# Side-chain swaps in a nanobody against holo-[acyl-carrier-protein] synthase

The surface this nanobody covered on holo-[acyl-carrier-protein] synthase was a run of strands, bordered by short stretches of helix and loop. Let us walk across it one trial at a time. Each trial altered the best design so far, which I will call the template, and was compared with it. Every structure here was computed, and every effect on binding is a call based on how a modelled interface was rated, with nothing measured.

Target sequence: MIQGIGVDIIKIERIKKAIERSGKGFIDRVFTIGEQNYCLSMKNKFQHFAVRFAAKEAVLKTFGLGWNSISWKSIEVVNDENGSPMVILHGKIKTVSPGKMFISLSHFEEYAIAFVILEKS

Starting nanobody: QVKLQQSGGGLVQPGGSLRLSCAASESVRNIYIMGWYRQAPGNQRELVATITIGGDTFYADSVKGRFTISRDNAKNTVYLQMNNLEPGDTAVYYCNLGVILRRNDQIDYWGQGTQVTVSS

Predicted structure:
Amino acid sequence: MIQGIGVDIIKIERIKKAIERSGKGFIDRVFTIGEQNYCLSMKNKFQHFAVRFAAKEAVLKTFGLGWNSISWKSIEVVNDENGSPMVILHGKIKTVSPGKMFISLSHFEEYAIAFVILEKS
Amino acid sequence: QVKLQQSGGGLVQPGGSLRLSCAASESVRNIYIMGWYRQAPGNQRELVATITIGGDTFYADSVKGRFTISRDNAKNTVYLQMNNLEPGDTAVYYCNLGVILRRNDQIDYWGQGTQVTVSS
């Protein structure tokens, strides 16, 4: 049964500017080492950072939680063997998660979007 | 079938230290996380510490600064260094290995449990 839906859309330029202004400080606060390694290996690195940022916000929306009480690194986007994105929860939010998450990521021109469904088994 | 072999643990005085180990019985593909949980009698199992395949660590507030999780990728082994132990740390400690099989299938493997007792 679907327990929640979250969507977030963001301008890639917003994330690019945050990274350029704060450098490793912003990156290290928001993204896990695994996420950083993935994004930095890609030619379109800011697009990949932006869609992961949108994914974290979309996940929080499925819980009805704000992100001022949750570490962004507690929500990690990884890719499986087929390249499909998945959400991994860490820390306290992992212990209170009521179910399984499904995620889809996309981009068009200057925007990145993430869509998340929370399903209780 | 993946089996997790735990070692370490035992009886220690308050302020003491212990190191827990957990090794997977075979090479495991698609590990995304390894960690430690604990359960005291009459309580629910609680998260203690986890480490991602990329090296990020997450700790429960009650152990932050005293416990350190680490891993050895070559040996598929995770460690928990427990310093400044307190009577409240007394519990059975369970190793956890998180694996992604396909798409959104996430499977947890659990060790047999190791008793840690901090005598007052």

Residues are numbered sequentially along each chain, without an antibody numbering scheme.

In the starting model, the nanobody's CDR2 met the target around Lys73 and His90, while CDR3 lay along the strands bearing target Met86, Ile88 and Phe102. CDR1 reached target Glu81 and Ile88, and the framework touched target Thr95.

## Asp56Tyr

The first swap, Asp56Tyr in CDR2, was predicted to be severely damaging. The aspartate had rested against target Thr32 and Ile33, hydrogen-bonded to the backbone of that isoleucine and formed a salt bridge with target Lys73. With tyrosine, the nanobody could not be placed reliably. A large, uncharged ring was probably a poor substitute for a compact carboxylate.

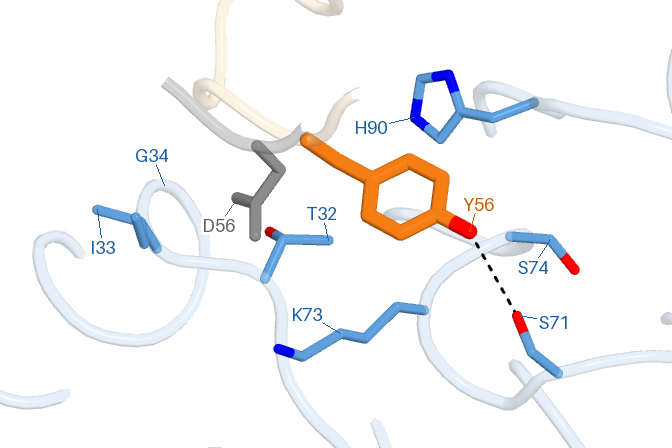
Asp56Tyr beside target Thr32, Ile33 and Lys73, with the old side chain in gray, the new one in orange and target residues in blue. Each close-up shows one of several predicted models, with close polar atoms joined by dashes; the discussion ignores those that don't recur across predictions.

## Asp56Gly

Going small at the same position, with Asp56Gly, was also predicted to be strongly deleterious. Again no dependable complex emerged. Since glycine has no side chain to crowd the target, excess bulk could not explain both results. The likelier common cause was the loss of the aspartate's polar contacts and close fit.

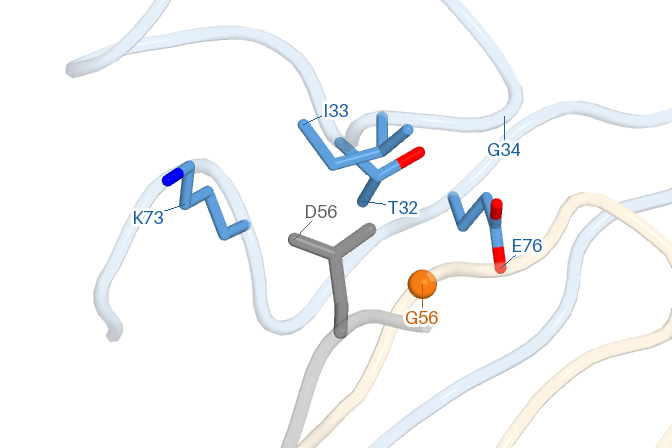
Asp56Gly near target Thr32, Ile33, Gly34 and Lys73.

## Phe58Leu

Phe58Leu, also in CDR2, was predicted to be highly damaging. The phenylalanine had lain against target Lys73 and His90, and the leucine variant had no trustworthy binding position. Leucine kept the hydrophobic character, so I infer that shape mattered: a flat aromatic face suits both a histidine ring and the long stem of a lysine.

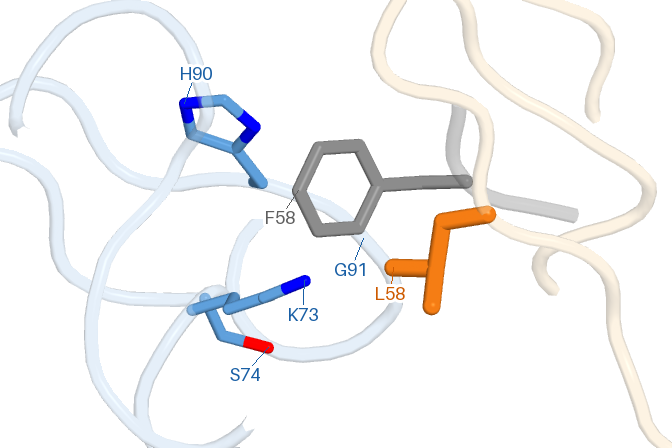
Phe58Leu with target Lys73, Ser74, His90 and Gly91.

## Thr52His + Asn104Phe

Together, Thr52His + Asn104Phe were predicted to be deleterious by a wide margin. Thr52 in CDR2 had only grazed target Glu76 and His90, while Asn104 in CDR3 had sat against target Met86 and Phe102. Both swaps put a ring in place of a small polar side chain, and the modelled complex became unreliable. Either could have caused crowding, but neither was tried alone.

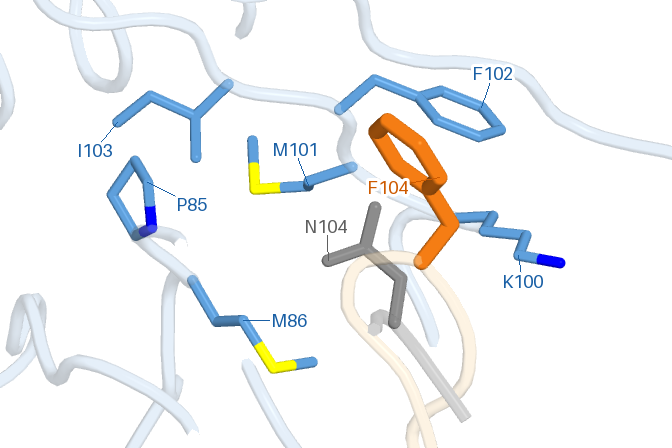
The Asn104Phe swap of this pair, near target Met86, Lys100 and Phe102.

## Arg103Lys

In CDR3, Arg103Lys was predicted to be neutral. The arginine had just brushed target Asp80, and the lysine did the same. One long, positive side chain apparently served as well as another for so marginal a contact, and the template kept arginine.

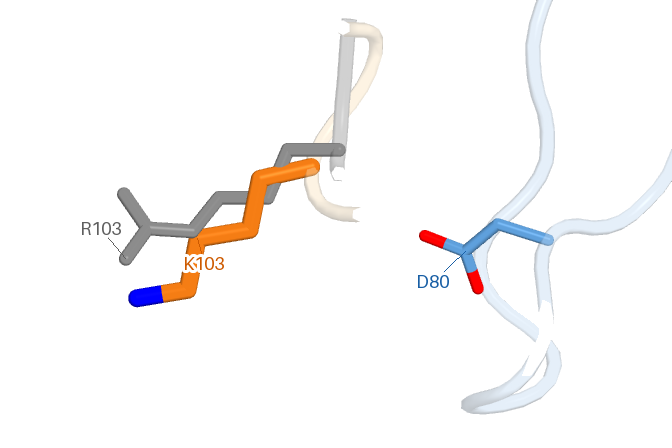
Arg103Lys beside target Asp80.

## Arg29Glu

The charge reversal Arg29Glu in CDR1 was predicted to be tolerated, with no real gain. Neither side chain made lasting contact with the target, which probably explains why the sign of the charge mattered so little. The starting design remained the template.

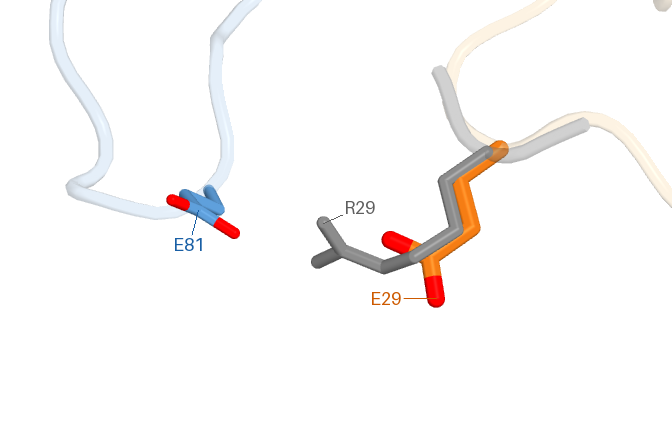
Arg29Glu shown with target Glu81.

## Gly98Asn

Gly98Asn in CDR3 was predicted to be advantageous, and it became the new template. Glycine had made no consistent contact, whereas asparagine hydrogen-bonded to target Lys94. An amide oxygen is a natural acceptor for a lysine's amino group, so this was a plausible source of the gain.

The rest of the interface shifted too. Nanobody Ile31 met target Val78, while nanobody Tyr32 left target Ile88. Nanobody Asp56 gave up its salt bridge with target Lys73, bonded to the backbone of target Gly34 and came close to the like-charged target Glu76. That salt bridge alone therefore seemed not to be the whole value of the aspartate.

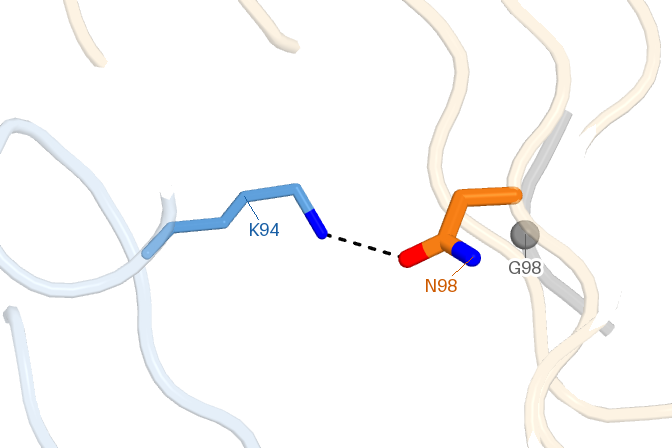
Gly98Asn beside target Lys94.

## Ile33His

On this new template, the CDR1 swap Ile33His was predicted to be damaging. Both the nanobody's isoleucine and the histidine replacing it leaned against target His90. Elsewhere, nanobody Leu47 reached target Gly91, and nanobody Asp56 regained its salt bridge while leaving target Gly34 and Glu76. These contacts did not explain the decline, and the swap was dropped.

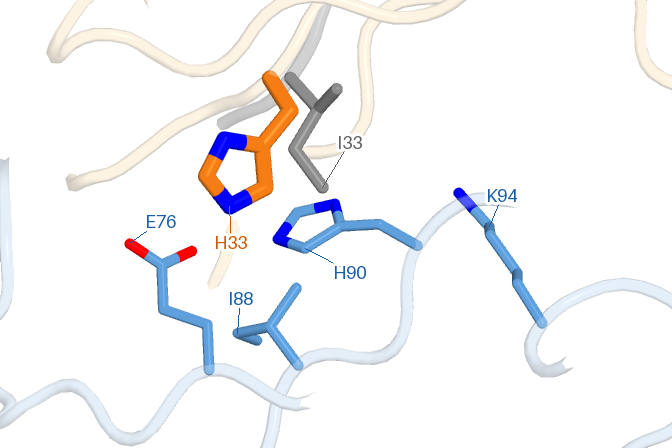
Nanobody Ile33His among target Ile88, His90 and Lys94.

## Gln106Arg

For Gln106Arg in CDR3, the predicted effect was neutral. Glutamine had skimmed target Lys94, while arginine hydrogen-bonded to the backbone of target Val87. Nanobody Asn104 switched its backbone partner from target Val87 to Met101, and nanobody Asn98 lost its bond to target Lys94. Gains and losses may simply have cancelled, and the template stayed as it was.

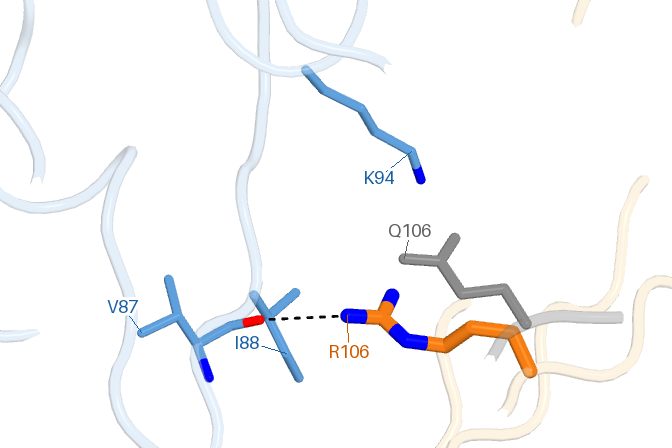
Gln106Arg with target Val87, Ile88 and Lys94.

## Ile33Pro

Back in CDR1, Ile33Pro was predicted to be deleterious. Proline kept the isoleucine's contact with target His90 and added target Ile88. Nanobody Thr52 settled against that histidine, nanobody Ile31 left target Val78, and nanobody Leu47 and Asp56 changed partners as they had with Ile33His. Proline restricts the backbone and removes a hydrogen-bond donor, which may have strained this segment, though the contacts gave no clear answer. The template kept isoleucine.

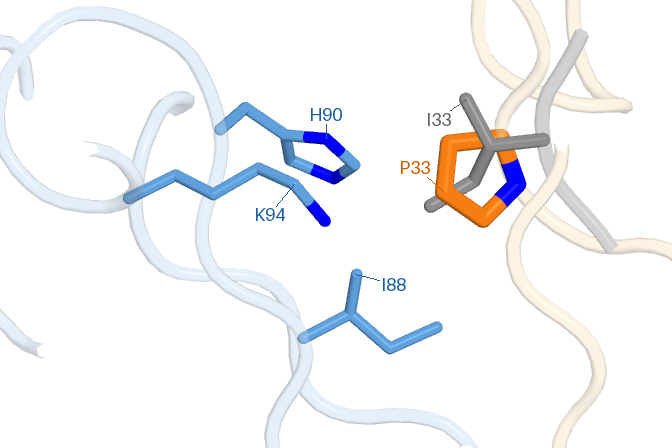
Nanobody Ile33Pro near target Ile88, His90 and Lys94.

## Arg103Gln

Removing a charge with Arg103Gln was predicted to be tolerated, leaving the design about level. In this template, the arginine made only glancing contact with target Met86, Lys100 and Phe102. Glutamine rested more firmly on that phenylalanine, while nanobody Asn104 lost its bond to the backbone of target Val87. Taken with the lysine result, this suggested that position 103 accepted various long polar side chains. Arginine stayed.

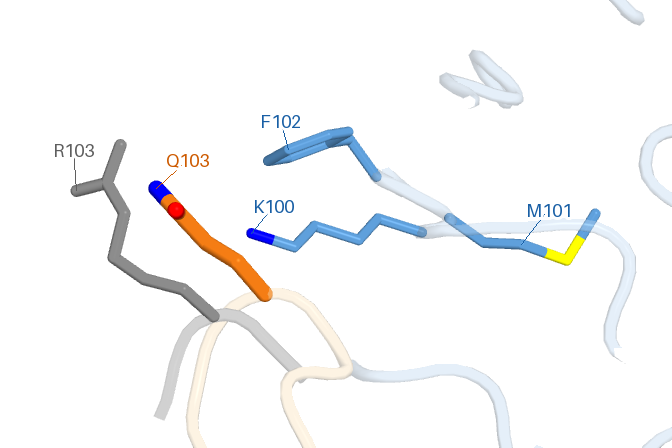
Arg103Gln beside target Lys100, Met101 and Phe102.

## Gln106Val

Gln106Val was predicted to be beneficial and joined Asn98 in the template. The direct change was small: a faint contact with target Lys94 became a faint one with target Met86. More happened in CDR1, where nanobody Tyr32 moved against target Glu76 and Val78 and hydrogen-bonded to the glutamate. Nanobody Ile31 lost target Val78, and nanobody Asn104 lost its bond to target Val87.

Valine favors an extended backbone, which glutamine and arginine do less strongly. It may thus have helped by shaping CDR3 and the way the nanobody sat.

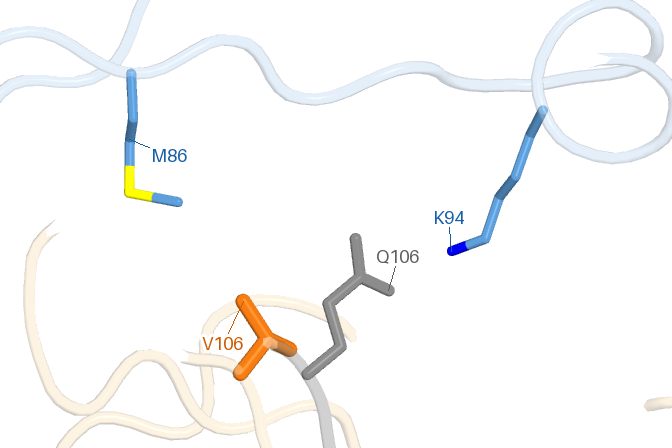
Gln106Val with target Met86 and Lys94.

## Tyr32Phe

Tyr32Phe, which removed a single hydroxyl, was predicted to be damaging. The tyrosine had bonded to target Glu76 and lain against it and Val78, but phenylalanine held no persistent contact. Nanobody Asn104 also left target Phe102. Nanobody Ile31 returned to target Val78 and nanobody Asp61 formed a salt bridge with target Lys92, evidently without making up the difference. The hydroxyl probably anchored the ring in this arrangement, and tyrosine was retained.

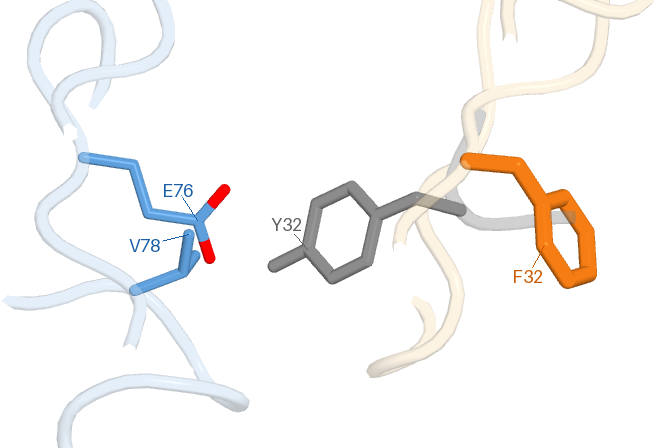
Tyr32Phe beside target Glu76 and Val78.

## Ile33Glu + Val99Ala

The pair Ile33Glu + Val99Ala was predicted to be strongly advantageous, and both swaps entered the template. Where the nanobody's isoleucine had simply touched target His90, glutamate kept that contact, hydrogen-bonded to the histidine and formed a salt bridge with target Lys94. Position 99 in CDR3 stayed off the target as either valine or alanine.

Framework Tyr37 now also bonded to target Lys94, and nanobody Thr52 closed against target His90. Nanobody Tyr32 left target Glu76 and Val78 for Ile88, so its bond to the glutamate was apparently dispensable here.

A carboxylate suits a histidine and lysine pair, offering a negative charge that isoleucine, histidine and proline all lacked. That makes glutamate the tempting explanation, but the smaller alanine could have let CDR3 settle differently, and no variant separated the two.

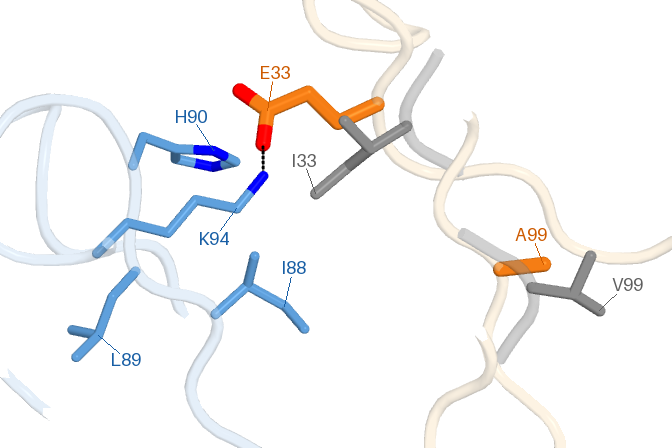
Nanobody Ile33Glu + Val99Ala, with target Ile88, Leu89, His90 and Lys94.

## Glu33Phe + Phe58Tyr

Glu33Phe + Phe58Tyr was predicted to be severely deleterious. Glutamate had engaged target His90 and Lys94, and Phe58 had nestled against target Lys73, Ser74, His90 and Gly91. After both swaps, no credible placement remained. Losing the carboxylate could account for that, as could forcing a hydroxyl into a snug site, so neither swap could be blamed alone. The template was unchanged.

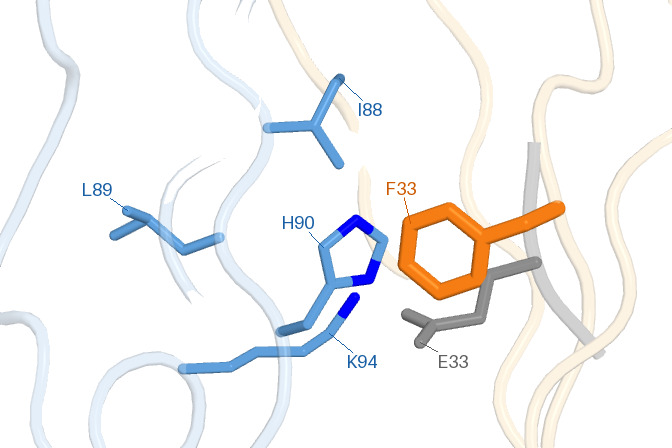
The Glu33Phe swap of this pair, near target Ile88, His90 and Lys94.

## The resulting design

The best design carried Ile33Glu + Gly98Asn + Val99Ala + Gln106Val. It was predicted to be far better than the starting nanobody, with a confidently modelled interface.

Final nanobody: QVKLQQSGGGLVQPGGSLRLSCAASESVRNIYEMGWYRQAPGNQRELVATITIGGDTFYADSVKGRFTISRDNAKNTVYLQMNNLEPGDTAVYYCNLNAILRRNDVIDYWGQGTQVTVSS

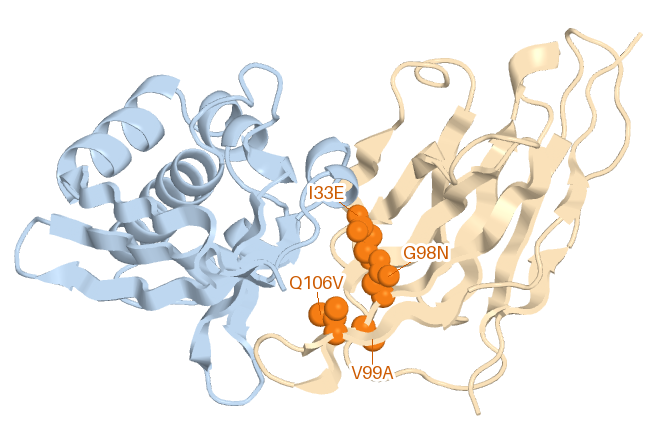
The whole final complex, with the target in pale blue, the nanobody in pale orange and side chains that differ from the start as orange spheres.

## What this target wants from a binder

The predictions favored polar partners around target His90 and Lys94. Nanobody Glu33, introduced with Ala99, engaged both, while Asn98 and Tyr37 hydrogen-bonded to the lysine. In CDR2, they favored a compact acid at position 56, beside target Thr32, Ile33 and Lys73, and phenylalanine at position 58, against target Lys73 and His90.

Along the strands, nanobody Tyr32 covered target Ile88, nanobody Ile100 met target Met86, and nanobody Asn104 lay against target Phe102. Valine was preferred at nanobody position 106, probably for an indirect reason. Nanobody positions 29 and 103 tolerated the swaps tried, although Arg103 ended up bonded to the backbone of target Pro85 and Ile103.

On the nanobody, the predictions argued against tyrosine or glycine at 56, leucine at 58, histidine or proline at 33, and removing the hydroxyl of Tyr32. They also disfavored the pairs Thr52His + Asn104Phe and Glu33Phe + Phe58Tyr. Above all, they favored keeping the CDR2 aspartate and phenylalanine while supplying hydrogen bonds and negative charge to the target's histidine and lysine patch.